An asparagine on a helix of the Gilvibacter sensor of ECF-type sigma factor lay at the heart of the site studied here, between a loop bearing an aspartate and a helix rich in arginine. The binder was an antibody Fv, with residues numbered sequentially along each chain. All structures were computed, and every effect came from comparing the scores of predicted interfaces, with nothing measured.

Target sequence: MKKFYYILLLSFMLIGFSADAQRQRPNPGEIEAQKTAFITNNLDLTPEQAQKFWPIYNASEKRMESIRRQQREALMKVRLNGGAVSDSEAWDLIENLMSWEQSMLDERKNLVAQLKGVVTPQQILKLKRAEEEFKRRLLQAMQRRRKN

Starting design: VH: EVQLQQSGPELVQPGASVKISCKTSGYTFTDYIMHWVKQSHGKSLEWIGGIQPGNDSKSYKQSFKDKATLTVDKSSSTAYMELNSLTSEDSAVYYCATKAFAYWGQGTLVTVSA VL: DILLTQSPAILSVSPGERVSFSCRASQSIGIILHWFQQRINGSPRLLIEYADDLASGIPSRFSGSGSGTDFTLTINSVESEDIADYYCQQVFKWPYTFGSGTKLEIK

Modelled complex:
């Protein structure tokens, strides 16, 4: 238990630390550490729950990002062609987009199934709202930093 | 409206134990961590630990692991903190707080007499 | 543990003046910092969440700013009811910690 705290704390420290006196924008590791703290607090996770929750959630987010990347790559291809696609190519893309949406839903269902017995159902209900609220706050903070 | 009502002041002798209660109303007790905080003689606040009433999961600051015991009674929406083996260093005001520290009890003064 | 250093220990100002409270974290905590007011014989009162988000029921003369390691609480125009101790708190990682506080006095 104590050693897991040190590992978790060291991860936060390594991800969230910046030596630069004048911060321009956070790196991805710092954003991830803030998200971890925000969601942990807003779901009211104890350290014991968080130690089990975060490996599961992070693995799910990695798989979700792989799906999102495939979707972005397919749409970028069309954009680089100036939007020129045949009817056949367009129908194939529409079907693939729908398949990727289904895959993302399947991954969310898998996440919920893996979280049973780790956290309460009430904590799971808070998750989507906590995710959206973090994105909103992060966007606001980045906008203020750029407008500085 | 959210309310946290703590038990009254305690005057106790060294070596004794005390159990402080925090009775809640106005929100769903099992949905939020109940935190406990110590404040010694006008000094800063020190987090003791927290308990998730929904599954009885607990966490403690290292220095309080052998000093404090957190429990809940879901049927009365009441959280408890027991402090054992009291010394003069345990004399302080103790607070309960919930909903991410947005709501606090009125505090319980514990005085450990010499 | 993350150390929060508040300065100065005491601020003494006249009514209507602007004041700023400083809180510095021993490591980056992003925006995961809260501010509290505690009047004499009172419980802590949440003022600011997540560095700059004003808590419910708090007057607009209070504001917060900062991220990373340096944070500021500002009272735009101090009123007599603002006589209190002010604490910052991090909830970035366990154990949660508070700053040592800054006492606000009115001349």
């Amino acid at each position: 238990m104590k050693k897991f705290y040190y590992i978790l704390l060291l991860s936060f420290m390594l991800i969230g630390f910046s030596a630069d006196a004048q911060r321009q924008r956070p790196n991805p590791g710092e954003i991830e550490a803030q998200k971890t703290a925000f969601i942990t607090n807003n779901l009211d996770l104890t350290p014991e729950q968080a130690q089990k929750f975060w490996p599961i959630y992070n693995a799910s987010e990695k798989r979700m990002e792989s799906i999102r990347r495939q979707q972005r790559e397919a749409l970028m291809k069309v954009r680089l062609n100036g939007g020129a696609v045949s009817d056949s190519e367009a129908w194939d893309l529409i079907e693939n987009l729908m398949s990727w949406e289904q895959s993302m839903l399947d991954e969310r269902k898998n996440l919920v199934a893996q979280l049973k017995g780790v956290v309460t159902p009430q904590q799971i209900l808070k998750l989507k709202r906590a995710e959206e609220e973090f994105k909103r706050r992060l966007l606001q903070a980045m906008q203020r930093r750029r407008k500085n | 409206e959210v309310q946290l009502q703590q038990s009254g002041p305690e005057l106790v002798q060294p070596g004794a134990s005390v159990k402080i209660s925090c009775k809640t109303s106005g929100y769903t007790f099992t949905d939020y961590i109940m935190h406990w905080v110590k404040q010694s003689h006008g000094k800063s606040l020190e987090w003791i630990g927290g308990i998730q009433p929904g599954n009885d999961s607990k966490s403690y600051k290292q220095s309080f692991k052998d000093k404090a015991t957190l429990t809940v009674d879901k049927s009365s929406s009441t959280a408890y903190m027991e402090l054992n083996s009291l010394t003069s260093e345990d004399s302080a005001v103790y607070y309960c707080a919930t909903k991410a520290f947005a709501y606090w009890g009125q505090g319980t003064l514990v005085t450990v007499s010499a | 543990d993350i150390l929060l250093t508040q300065s100065p220990a005491i601020l003494s100002v006249s009514p209507g003046e602007r004041v700023s409270f400083s809180c510095r974290a021993s490591q980056s905590i992003g925006i995961i910092l809260h501010w509290f007011q505690q009047r004499i014989n009172g419980s802590p009162r949440l003022l600011i969440e997540y560095a700059d988000d004003l808590a419910s029921g708090i007057p607009s003369r209070f504001s917060g700013s900062g991220s990373g390691t340096d944070f500021t609480l500002t009272i735009n125009s101090v009123e007599s009811e603002d006589i209190a101790d002010y604490y910052c708190q991090q909830v970035f990682k366990w154990p949660y910690t508070f700053g040592s506080g800054t006492k606000l006095e009115i001349k």

In the starting model, VL V91 and VL Y96 hydrogen-bonded to that asparagine, N41. VH covered the neighbouring loop around D44 and T46, while VL lay across the helices carrying F38 and R137. Throughout, binder residues are marked VH or VL, and unmarked residues belong to the target.

The first round combined VH D31S, VH Y32N, VL G30A and VL F92I. VH D31 had made a backbone hydrogen bond with K126, VH Y32 had rested on D44, VL G30 had grazed Q34, and VL F92 had covered A33, Q34 and A37. The variant ranked lower than the starting design and could not be placed reliably on the target. Removing the aromatic rings may have cost packing, although no edit could be singled out.

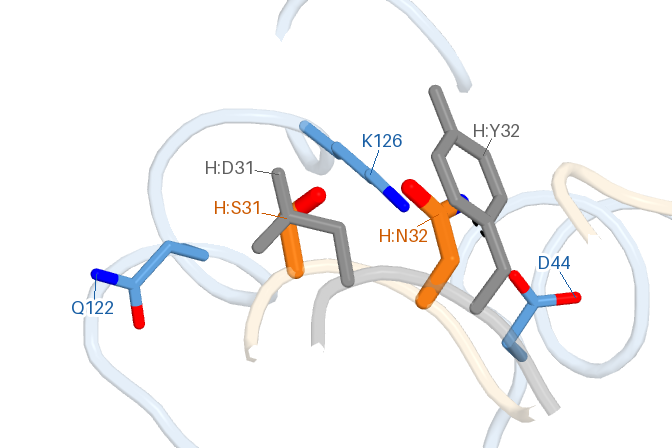
VH D31S and VH Y32N are shown beside D44, Q122 and K126, with old side chains gray, new ones orange and target residues blue. Each close-up shows one of several predicted models, with close polar atoms joined by dashes; a bond that most other predictions lack is treated as absent in the text.

Round two tested VH I33F alone, at a CDR-H1 residue that lay against D44 and T46 and formed a backbone hydrogen bond with D44. The edit was predicted to be damaging. The binding position became uncertain, suggesting that a rigid ring fitted poorly against this loop.

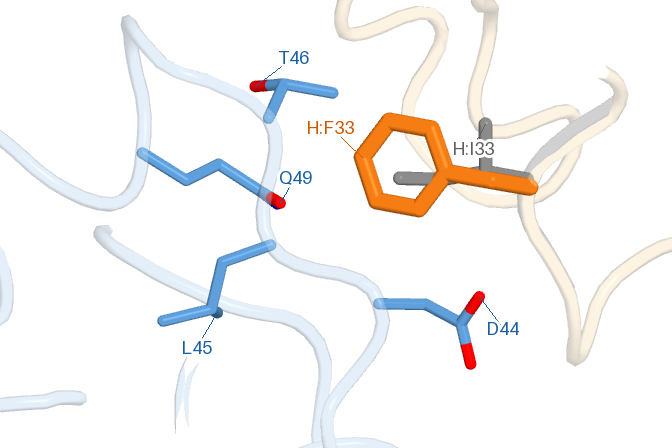
VH I33F is overlaid on the earlier pose, near D44, L45, T46 and Q49.

In round three, VH I33S was joined by VH S57G, VL K93E and VL W94H. Besides the loop contacts of VH I33, these affected the hydrogen bonds from VH S57 to T46 and E48 and the packing of VL W94 against T40, T46, P47 and A50; VL K93 had no steady partner. The design came out behind in the prediction. No dependable complex emerged, perhaps because smaller side chains left the surface around T46 uncovered.

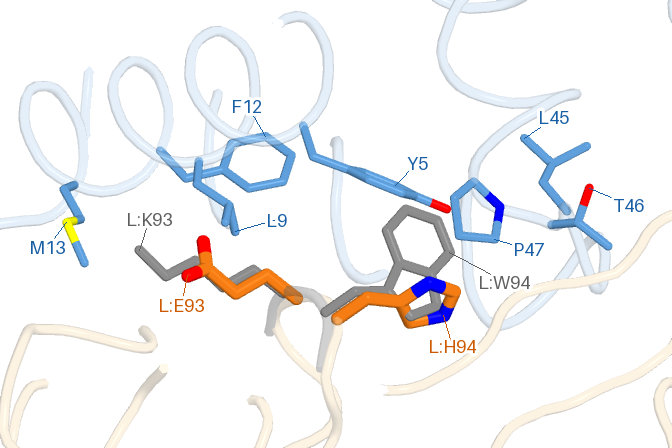
VL W94H and VL K93E are superimposed on the earlier pose, with target residues including L45, T46 and P47.

Round four paired VL G30A, at the glycine that brushed Q34, with VL Y96P, at the tyrosine bonded to N41. The pair ranked worse than the start, and its placement was unresolved. Proline may have distorted CDR-L3, though the loss of a flexible glycine could also have mattered.

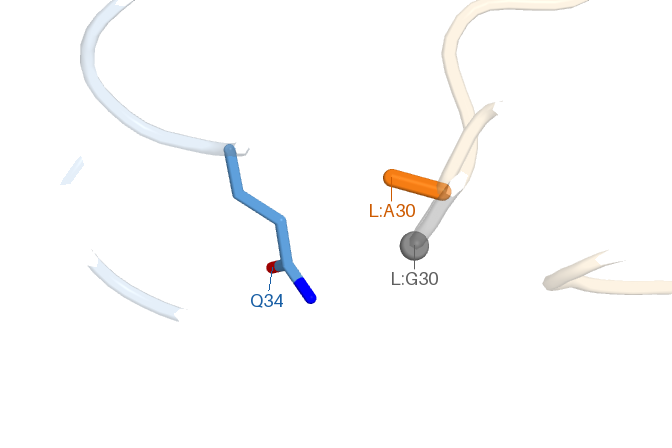
VL G30A is shown next to Q34.

Round five introduced VH S57Y, VL Y50G, VL D52E and VL Y96K. VH S57 had bonded to T46 and E48, VL D52 had formed a salt bridge with R144, and VL Y96 had bonded to N41. VL Y50 had leaned on F38 and R137 while hydrogen-bonding to N42. The result was inferior by the score, so the starting design stood. With no trustworthy geometry to inspect, the missing rings of VL Y50 and VL Y96 were only plausible causes.

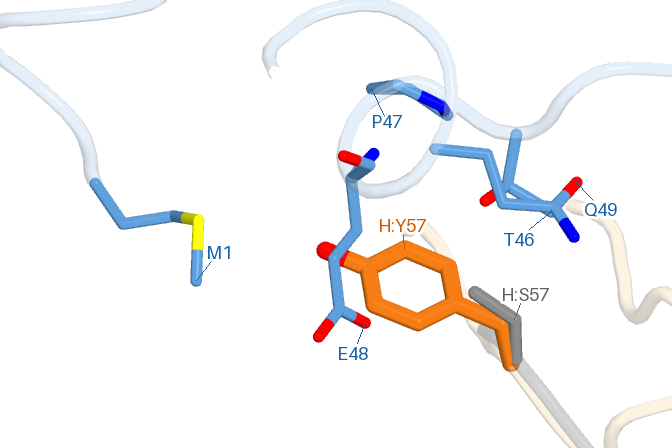
VH S57Y is laid onto the earlier pose, beside T46, P47, E48 and Q49.

In round six, VL Y96F removed just the hydroxyl of the tyrosine that bonded to N41. This edit ranked higher and was carried forward. The phenylalanine made only glancing contact with N41, and a hydrogen bond from VL S67 to R145 also disappeared. The contacts did not explain the gain, but they suggested that the tyrosine's bond was dispensable when the ring remained.

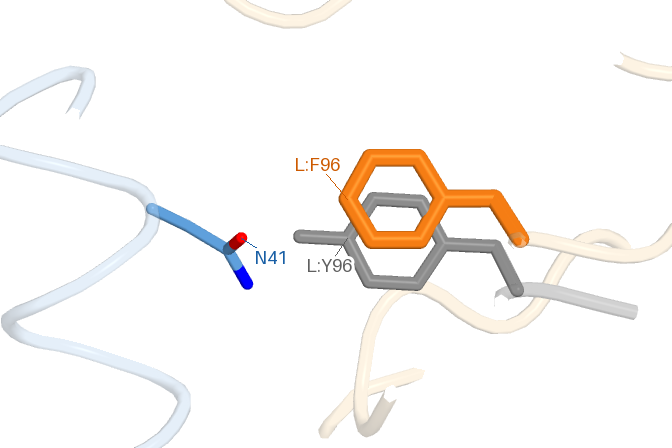
VL Y96F is shown with N41.

Round seven applied VH I33M to the isoleucine lying against D44 and T46. It ranked lower than the best design so far. Methionine preserved both the packing and the backbone hydrogen bond, and VL D52 gained packing against R144, so the contacts offered no clear reason. The greater flexibility of methionine was one possibility.

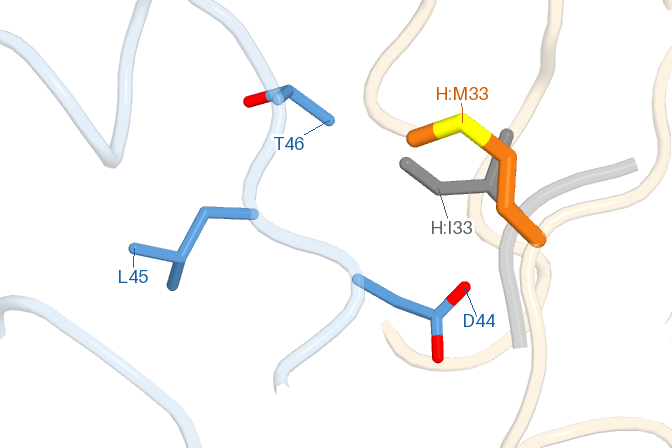
VH I33M is shown against D44, L45 and T46.

Round eight combined VL I32V with VL Y50D. The isoleucine had touched A37 and F38, and the tyrosine F38, N42 and R137. The variant came out far behind, without a credible docking arrangement. Both edits withdrew nonpolar surface from F38, and any attraction between the new aspartate and R137 apparently failed to compensate.

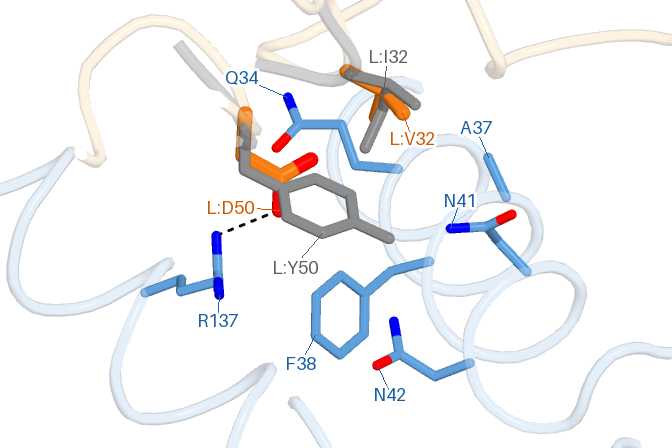
VL Y50D and VL I32V are shown among A37, F38, N42 and R137.

Round nine brought together VH I33T, VH N55E, VL S28T and VL V91A. VH I33 had engaged D44 and T46, VH N55 now only skimmed Q49, and VL S28 had no lasting contact. VL V91 had met N41 through packing and a backbone hydrogen bond. The combination ranked worse.

The binder shifted on the target. VH T33 bonded to the D44 backbone, VH H35 also bonded to D44, VH E55 lay against V119 and T120, and VL A91 kept only its packing on N41. Meanwhile, the backbone bonds from VH D31 to K126 and from VL I31 to Q34 were lost, as was the salt bridge from VL D52 to R144. The new contacts seemed not to repay those surrendered.

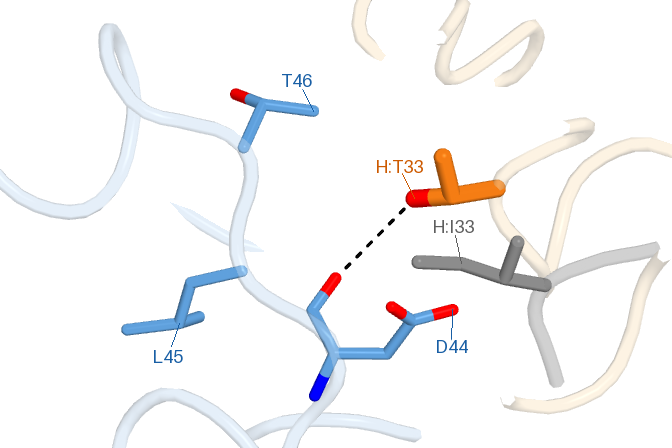
VH I33T is shown beside D44, L45 and T46.

The edits of round ten were VH I33E, VH S59P, VL S28A and VL D52L. VH I33 had sat on D44 and T46, VH S59 had touched P47, and VL D52 had paired with R144, whereas VL S28 lacked a regular partner. Together they were predicted to be severely damaging, and no reliable pose was found. A carboxylate beside D44 could have been repelled, and proline could have strained CDR-H2.

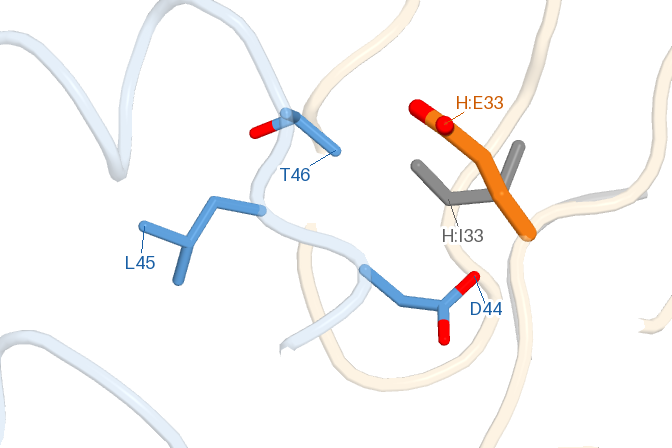
VH I33E is overlaid on the earlier pose, with D44, L45 and T46.

Round eleven comprised VL G30S, VL I32M, VL D53Y and VL W94V. The glycine had bordered Q34, the isoleucine had contacted A37 and F38, and the tryptophan had spanned T40, T46 and P47. The aspartate had formed a salt bridge with R137 while lying near the like charge of E133. This design was far inferior by the score. Its position was indeterminate, and the loss of the broad indole or of the salt bridge may have contributed.

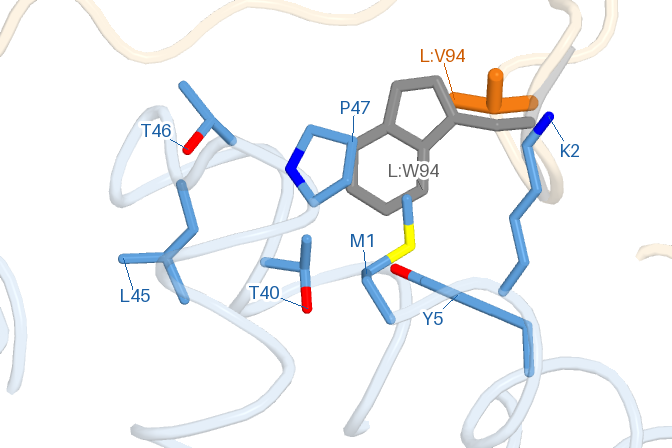
VL W94V is superimposed on the earlier pose, near T40, L45, T46 and P47.

Round twelve made the single edit VL Y50S, replacing the tyrosine that packed against F38 and R137 and bonded to N42. It ranked far lower, and the complex could no longer be modelled with confidence. Serine retained a hydroxyl but lacked the ring and its reach, which were probably what this position needed. The earlier variants containing glycine or aspartate here agreed with that reading.

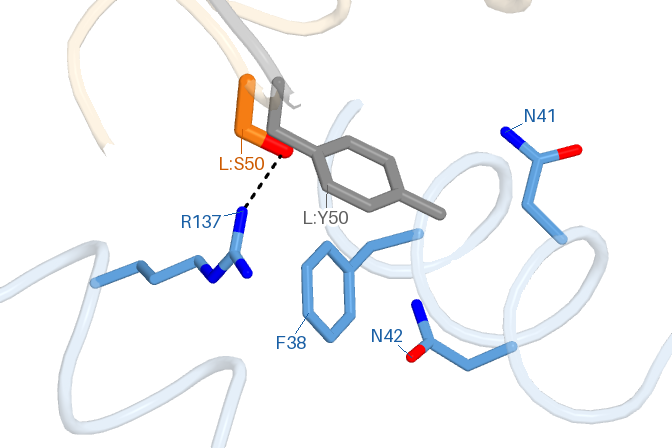
VL Y50S is shown with F38, N41, N42 and R137.

Round thirteen paired VL I31F with VL D52Y. The isoleucine had touched R137 and made a backbone hydrogen bond with Q34, and the aspartate had been bridged to R144. The pair came out far ahead in the prediction, and both edits joined VL Y96F in the best design so far.

VL F31 kept the backbone bond and spread over Q34, F38, F134, R137, L138 and A141, while VL Y52 lay along Q140, A141 and R144. Salt bridges appeared from VL E49 to R137 and from VL D53 to R136, although VL F92 lost contact with A37. The rings probably covered a nonpolar patch across the helices that the smaller residues had underused. Arginine can also pack against aromatic rings, which may explain why R144 did not need an acidic partner. The share of each edit remained unknown.

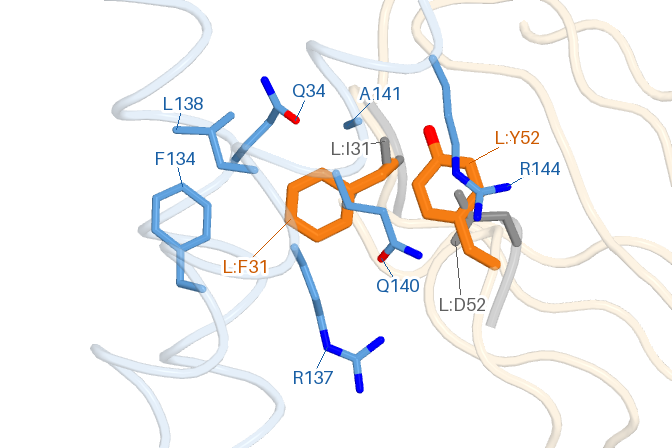
VL I31F and VL D52Y are shown with Q34, F134, R137, L138, Q140, A141 and R144.

In round fourteen, VL I32A shortened the residue resting on A37 and F38, and VL F92H replaced the ring on A33 and Q34. The variant ranked far worse. Alanine had no steady contact, while histidine touched A33 and A37. VL Y50 gained a bond to N41, but VL F31 lost its bond to Q34, and packing was lost from VL V91 to N41 and from VL W94 to T40. A gap over A37 and F38 may have unsettled these neighbours, though the more polar histidine could have shared the blame.

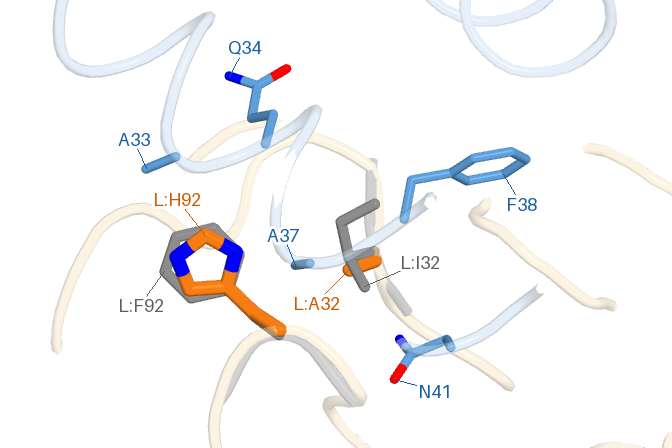
VL F92H and VL I32A are shown along A33, Q34, A37, F38 and N41.

Round fifteen combined VH Y32R, VH I33M, VH D56G and VL V91T. VH Y32 had rested on D44, VH I33 on D44 and T46, and VL V91 on N41, while VH D56 had no stable contact. The set was predicted to be advantageous and was retained.

VH R32 formed a salt bridge with D44 and bonded to the N41 backbone, despite lying near the positive K126. VL T91 added a hydrogen bond to N41 alongside its backbone bond. VH M33 held D44 but not T46, and VH G56 stayed uninvolved. Elsewhere, VH D31 gained a salt bridge with K126 and VH Q52 a bond to Q49, while VH S57 released T46 and E48. Better polar pairing around N41 and D44 was the likely benefit. Since VH I33M alone had ranked lower, it may simply have been carried by its companions.

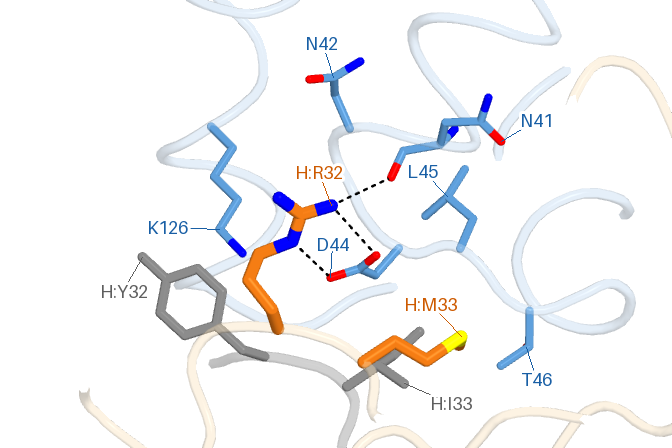
VH Y32R and VH I33M are shown near N41, D44, T46 and K126.

This design was the best overall, with a confidently predicted interface that ranked far higher than the start. It carried VH Y32R, VH I33M and VH D56G, together with VL I31F, VL D52Y, VL V91T and VL Y96F.

Final design: VH: EVQLQQSGPELVQPGASVKISCKTSGYTFTDRMMHWVKQSHGKSLEWIGGIQPGNGSKSYKQSFKDKATLTVDKSSSTAYMELNSLTSEDSAVYYCATKAFAYWGQGTLVTVSA VL: DILLTQSPAILSVSPGERVSFSCRASQSIGFILHWFQQRINGSPRLLIEYAYDLASGIPSRFSGSGSGTDFTLTINSVESEDIADYYCQQTFKWPFTFGSGTKLEIK

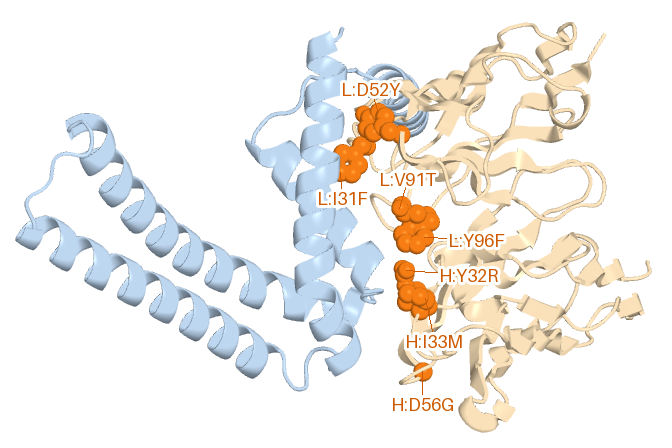
The whole complex is shown with the target pale blue, the binder pale orange and the side chains that differ from the start as orange spheres.

Against this target, the predictions favored aromatic cover on the helices and polar partners around N41 and D44. VL F31, VL Y50 and VL Y52 covered the surface from F38 to R144, flanked by acidic VL E49 and VL D53 facing R136 and R137. Bulky nonpolar side chains at VL I32, VL F92 and VL W94 continued that cover from A33 to P47. VH R32 supplied a positive charge for D44, VH D31 a negative one for K126, and VL T91 a small polar partner for N41.

Most of these preferences were inferred from grouped edits. Single edits supported phenylalanine over tyrosine at VL 96, tyrosine over serine at VL 50, and isoleucine over phenylalanine or methionine at VH 33. The predictions argued most directly against shrinking VL 50 or placing a ring at VH 33. More tentatively, they disfavored trimming VL 32 or VL 94, introducing proline into the contacting loops, and setting an acidic residue at VH 33 beside D44.